Designing a minibinder against an Oscillospiraceae mRNA interferase

A loop glycine, whose lack of a side chain leaves its backbone open to approach, sat at the centre of the site on the target, an mRNA interferase from Oscillospiraceae. The structures and binding outcomes described here all came from computation, and none was measured.

Target sequence: MIKRGDVFYAHLPKGIGSEQAGTRPVIIVQNNIGNLYSGTVIVIPVTSASKKPMQTHVSLGKNYGLRRESSALAEQITTLDKRRLGECIGMVDDIKMVEIDDALKASLGIDY

Starting binder, 76 residues: ERYYKNVDAAELKDPVFPDDDFALAFVPASELSNPPPDADYVVFRFDRDDDGNLTLTAYTVWDANGNFTRYEVEPQ

Predicted starting complex, target first:
Amino acid sequence: MIKRGDVFYAHLPKGIGSEQAGTRPVIIVQNNIGNLYSGTVIVIPVTSASKKPMQTHVSLGKNYGLRRESSALAEQITTLDKRRLGECIGMVDDIKMVEIDDALKASLGIDY
Amino acid sequence: ERYYKNVDAAELKDPVFPDDDFALAFVPASELSNPPPDADYVVFRFDRDDDGNLTLTAYTVWDANGNFTRYEVEPQ
């Protein structure tokens, strides 16, 4: 079963500009009821490219199955069809998920 | 149960390379000659060895309901 916090390689649709695209790691941020019943998942992309420090960027190191020093980009949250998911390479721990949750709230303007 | 012991990466169309050291091939069950039961698609992972050859090291079988099982392949 797909679980919140899972790290998958996924085939992202073509993007433009700074949009993350191609086959790359993503982190599942959808709730587990949605992960069970929906044909889609909500994800944030992972990049190994150097990124300007931002509240919405979360450092991952080379952890959770990642092969290179990486960051999650919470501001690039997107929905994928489940068939875009490939190999599961790891899972983010609960402490790092708190950081991701905070980055998501910042990205979405949620102050409460 | 194992469905694949060796797959030649050159026989698959359009593998993707997330980095230089490995490849992934997303293959619909309709394109497999003997697909795993109830498979919707299979994702094959190939790792590059020290000689530069791509060798199948794992694969993930996805069903139509979004369930998946990952299989590790024994070294040849």

That glycine, G86, lay against binder residues F26, V43 and W62. Around it the target offered the aromatic F8 and Y9, the charged loop residues R67 and E87, and a helix bearing K82 and R83. Each step edited the parent sequence, meaning the best design so far, and was compared with it. All edits were to the binder.

Step 1 was Y41W+G66I. Y41, on strand 3, packed against target R83 and hydrogen-bonded to the backbone of K82, R83 and L85, while G66, on strand 5, only grazed target I2 and K82. In the prediction, the pair seemed to hurt binding badly. W41 lay against K82 and R83 but kept only the L85 hydrogen bond, and I66 met K82. The added packing probably could not repay the lost backbone bonds.

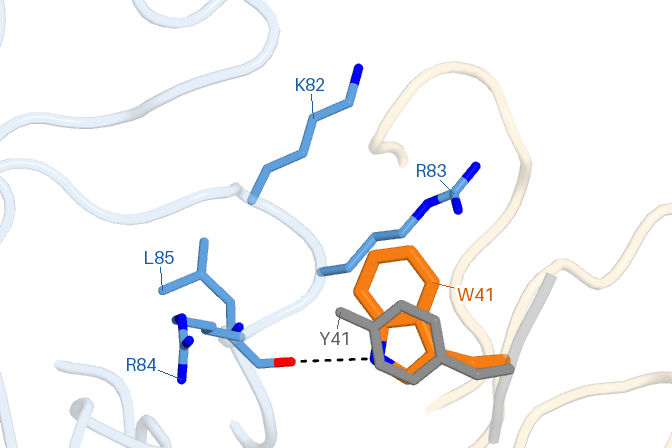
Y41W beside target K82, R83 and L85, with the old side chain gray, the new one orange and target residues blue. The close-ups each come from a single predicted structure, whose polar contacts are dashed; the discussion ignores those that don't recur across predictions.

Step 2, R45N+R70Y, replaced arginines on strands 3 and 5 that each rested against target E87 and formed a salt bridge with it. In this variant, predicted binding was far weaker than in the parent sequence. No reliable pose emerged, but leaving E87 without positive partners was a plausible cause.

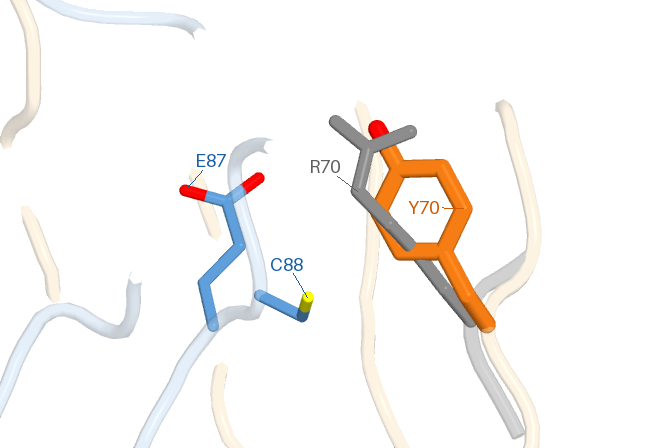
R70Y overlaid on the parent's pose, near target E87 and C88.

Step 3 was F22D+N65Q. F22, on strand 2, lay against target Y9 and R67, and loop residue N65 brushed target K82. Taken together, the edits appeared to disfavor modelled binding. D22 formed a salt bridge with R67, but binder D19 and D21 lost theirs, and Q65 remained marginal. The aspartate seemingly gave up packing only to displace existing charge pairs.

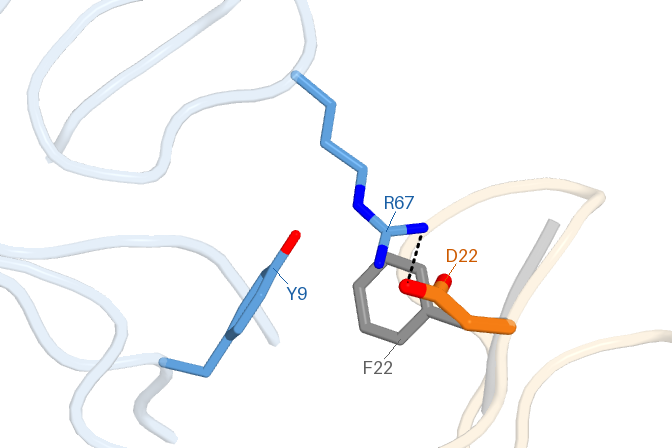
F22D with target Y9 and R67.

Step 4, F68V+R70V, altered strand 5, where F68 covered target M1, I2, F8 and C88 and R70 paired with target E87. With both introduced, the computed verdict for binding was severe impairment. The binder could not be placed with confidence. Valine was probably too short to cover the hydrophobic patch, and it had no charge to offer E87.

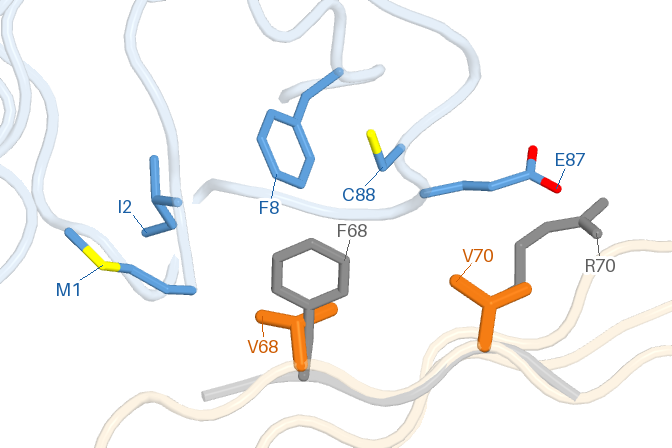
F68V+R70V overlaid on the parent's pose, with target M1, I2, F8, E87 and C88.

Step 5 was P18N+W62Y. P18, on strand 1, touched target Y9. W62, on strand 4, nestled against target I2, F8, L85 and G86 and hydrogen-bonded to the G86 backbone. The edits were predicted to leave the binder much less able to bind, and its position became uncertain. Tyrosine likely could not match the indole's broad face and hydrogen-bond geometry, though N18 may have contributed.

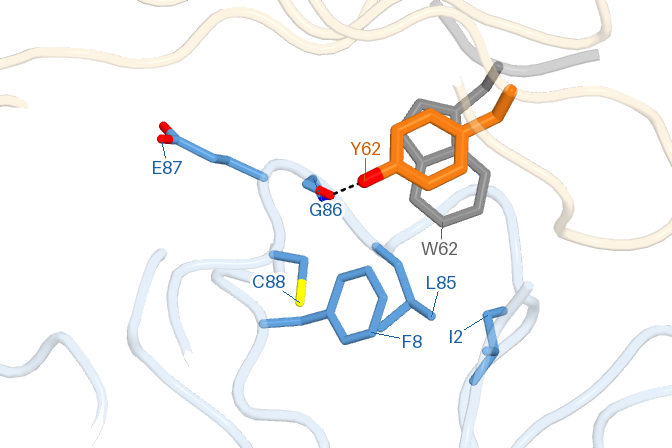
W62Y among target I2, F8, L85 and G86.

Step 6, P18V+Y41R, changed the proline on target Y9 and the tyrosine bonded to the target backbone at K82, R83 and L85. The pair seemed to help predicted binding, and the variant became the parent sequence. Both new residues kept their predecessors' contacts, while binder V16 left target T23 and binder D21 lost its bridge to R67. The contacts did not explain the gain. Valine suits strands, and arginine suits the exposed carbonyls at a helix end, so either could have helped.

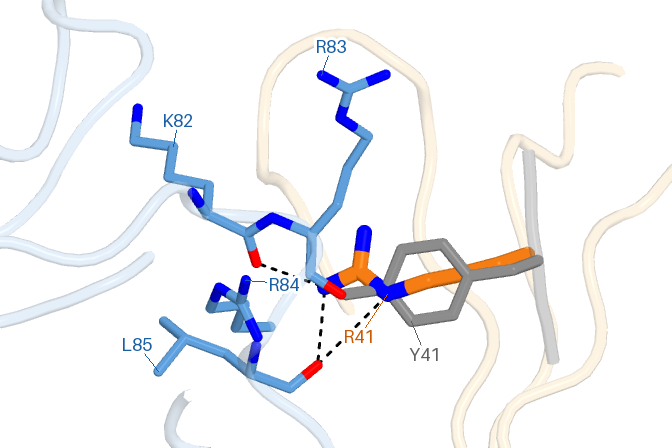
Y41R with target K82, R83, R84 and L85.

Step 7 was F26Y+R45E. In the new parent, F26 on strand 2 contacted target H11, L85 and G86, and R45 bridged to target E87 while lying near the like-charged R67. The variant's modelled hold on the target was far weaker, with no dependable pose. Repulsion between E45 and target E87 may have outweighed any relief near R67.

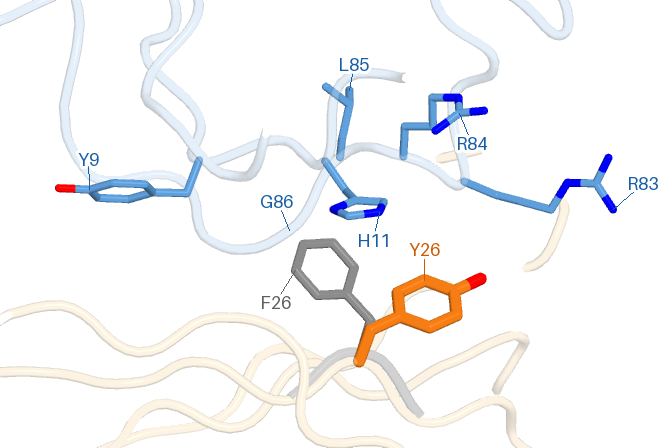
F26Y overlaid on the parent's pose, near target H11, L85 and G86.

Step 8, L24N+R41Y, replaced the strand 2 leucine resting on target Y9 and returned the backbone-binding arginine to tyrosine. As a pair, they appeared strongly to disfavor computed binding. Y41 made the same contacts as R41, whereas N24 only skimmed target Y9 and E87. Lost hydrophobic cover on Y9 was a likely cause, although the reversion may also have cost something.

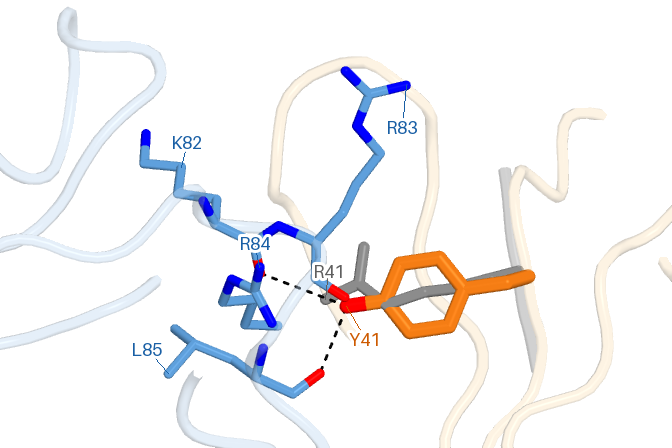
R41Y beside target K82, R83 and L85.

Step 9 was F22Y+L24A. Both old residues pressed on target Y9, and F22 also met target R67. The predicted verdict for binding was impairment. Y22 kept Y9 and hydrogen-bonded to target E87 but left R67, and A24 made no lasting contact. Binder D21 regained its bridge to R67, yet the polar gains apparently did not offset the thinner packing.

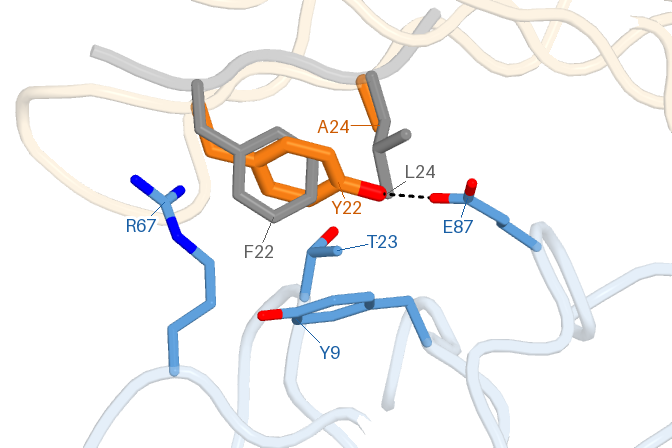
F22Y+L24A with target Y9, T23, R67 and E87.

Step 10, F22W+R41D, changed the ring against target Y9 and R67 and the arginine at the target's helix end. The binder was expected to be far less able to bind. W22 touched only Y9, and D41 scarcely reached R83. Binder D19 also lost its bridge to R67, and R45 its packing against target E87. Aspartate cannot donate hydrogen bonds to carbonyls, and tryptophan may have been too bulky beside R67.

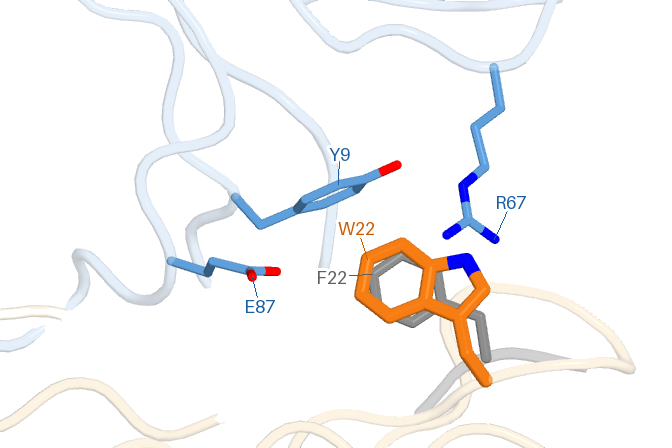
F22W with target Y9, R67 and E87.

Step 11 was F22L+F68Y. F22 touched target Y9 and R67, and F68 touched target M1, I2, F8 and C88. In the model, the pair seemed to help binding, and both edits joined V18 and R41 in the parent sequence. L22 kept both partners, and Y68 kept all but M1. No new contact accounted for the gain. Leucine may have fitted better, or tyrosine may have suited a partly exposed patch.

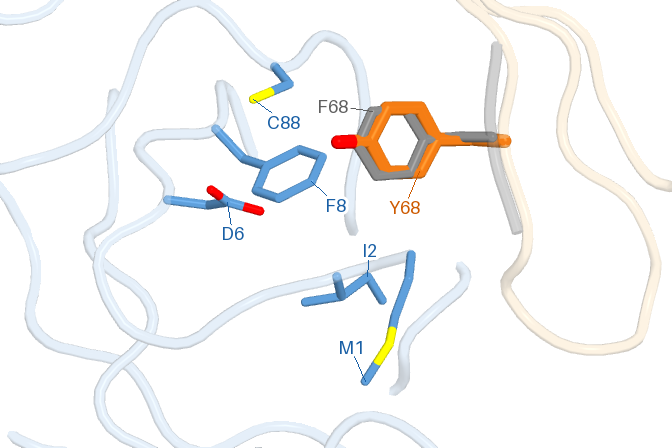
F68Y among target M1, I2, D6, F8 and C88.

Step 12, F26Y+R45Q, edited the ring over target H11, L85 and G86 and an arginine paired with target E87. Predicted binding was far weaker than in the parent sequence. Y26 kept its packing and added hydrogen bonds to the target backbone at Y9 and G86. Q45 touched E87 without a salt bridge, binder T60 gained a hydrogen bond to it, and binder R70 stopped packing against it. Binder D19 switched from target R67 to R68. The lost charge pair may have outweighed the new bonds, though burying a hydroxyl can also be costly.

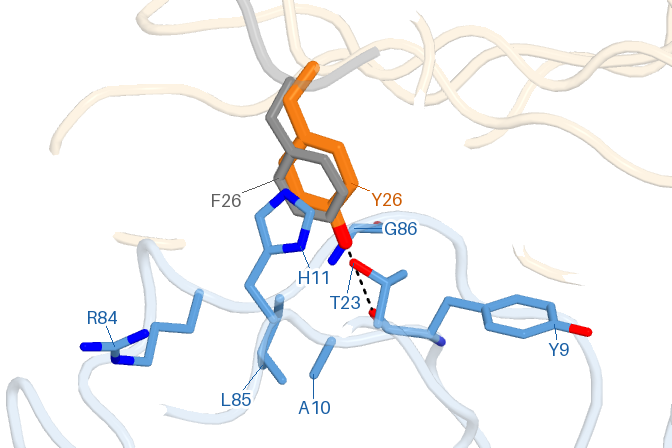
F26Y with target Y9, H11, L85 and G86.

Step 13 was F26M+W62Q. Both aromatics lay on target L85 and G86, with F26 also reaching H11 and W62 reaching I2 and F8. Together the edits appeared to disfavor predicted binding heavily, and no trustworthy pose was found. Flexible side chains probably made poor substitutes for flat rings against the glycine.

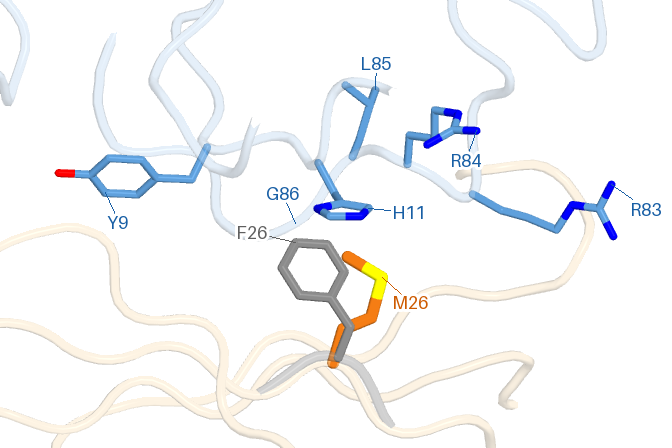
F26M overlaid on the parent's pose, near target H11, L85 and G86.

Step 14, R41E+W62Y, replaced residues that hydrogen-bonded to the target backbone, R41 at K82, R83 and L85 and W62 at G86. Once they were introduced, the modelled verdict was a large impairment of binding, with the arrangement of the complex left in doubt. Glutamate would likely repel the carbonyls, and tyrosine may again have failed to stand in for the indole.

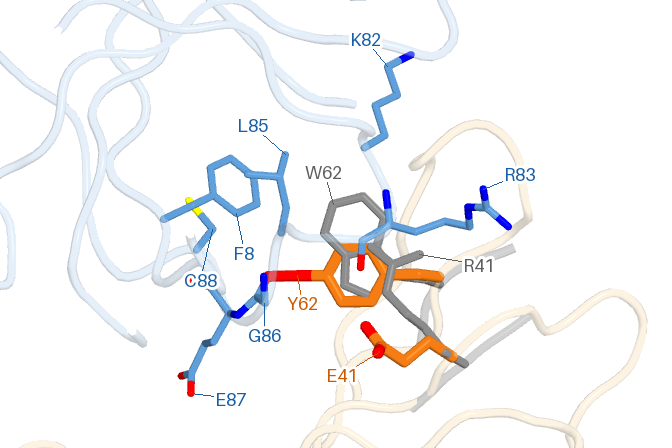
R41E+W62Y with target F8, K82, R83, L85 and G86.

Step 15 was V18L+R45K. V18 touched target Y9, and R45 paired with target E87. The variant was predicted to be much less able to bind. L18 kept Y9 and added target T23, K45 kept the packing and salt bridge, and binder F26 lost contact with target L85. Such modest changes did not explain so large a drop. Arginine's broader charged group or valine's strand preference may have mattered.

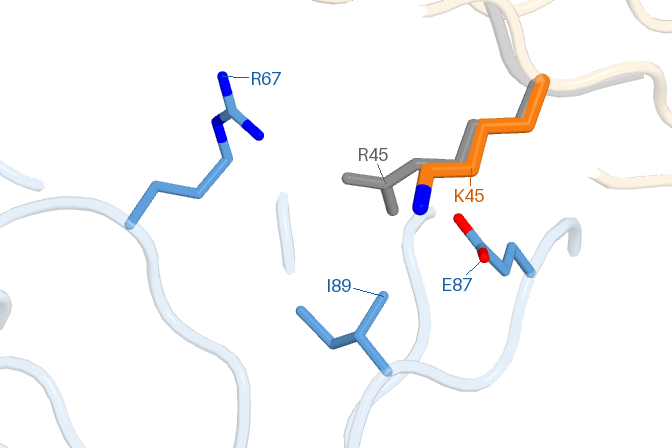
R45K with target R67, E87 and I89.

Step 16 was F17Y+R41W. F17, on strand 1, had no consistent target contact, while R41 held the backbone at the target's helix end. The pair seemed to hurt computed binding. Y17 stayed off the interface, and W41 lay against target K82 and R83, hydrogen-bonding only to L85. Binder D21 and D40 gained bridges to target R67 and R83 respectively, F26 reached target A10, and binder D47 lost its bridge to R67. As in step 1, lost backbone bonds were the likely cost.

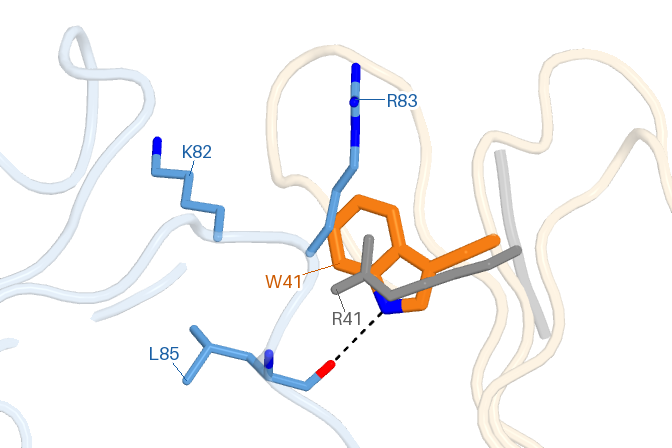
R41W beside target K82, R83 and L85.

Step 17, R41V+R70P, replaced that same arginine and the strand 5 partner of target E87. In this variant, predicted binding was far weaker. Neither new residue stayed in touch with the target, although binder Y68 reached target M1. Both sets of lost contacts probably counted, and proline may also have distorted the strand.

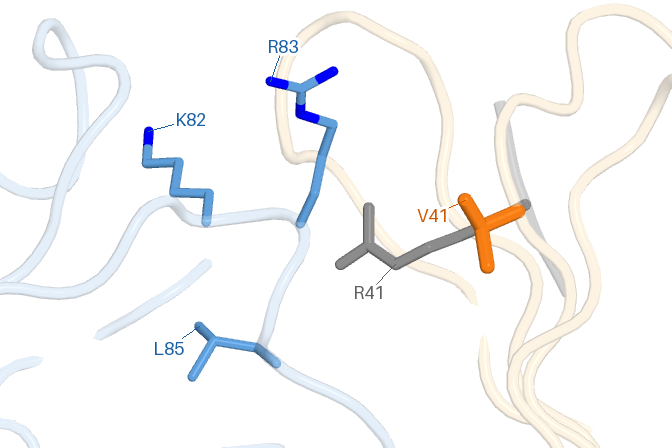
R41V beside target K82, R83 and L85.

The best design overall came from step 11 and carried P18V+F22L+Y41R+F68Y. It was predicted to bind better than the start, and its interface was modelled with confidence.

Final binder: ERYYKNVDAAELKDPVFVDDDLALAFVPASELSNPPPDADRVVFRFDRDDDGNLTLTAYTVWDANGNYTRYEVEPQ

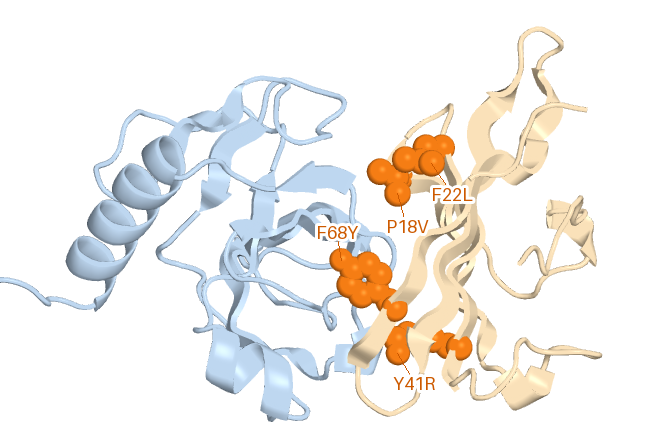
The final complex, with the target pale blue, the binder pale orange and side chains that differ from the start as orange spheres.

The predictions favored a binder that laid aromatic rings, F26 and W62, over target L85 and G86, with the tryptophan bonded to the glycine's backbone. They favored a long hydrogen-bond donor at binder position 41, arginine in the best design, for the target backbone at K82, R83 and L85, and arginines at 45 and 70 for target E87. Target Y9 was best served by the aliphatic V18, L22 and L24, and the patch of I2, F8 and C88 by an aromatic at binder position 68.

Because edits came in pairs, these single-position preferences remained inferences. The predictions argued against acids, valine or tryptophan at 41, small or polar residues at 24, and even conservative replacements of F26, R45 or W62. Extra salt bridges or hydrogen bonds elsewhere did not rescue designs that had given up these central contacts.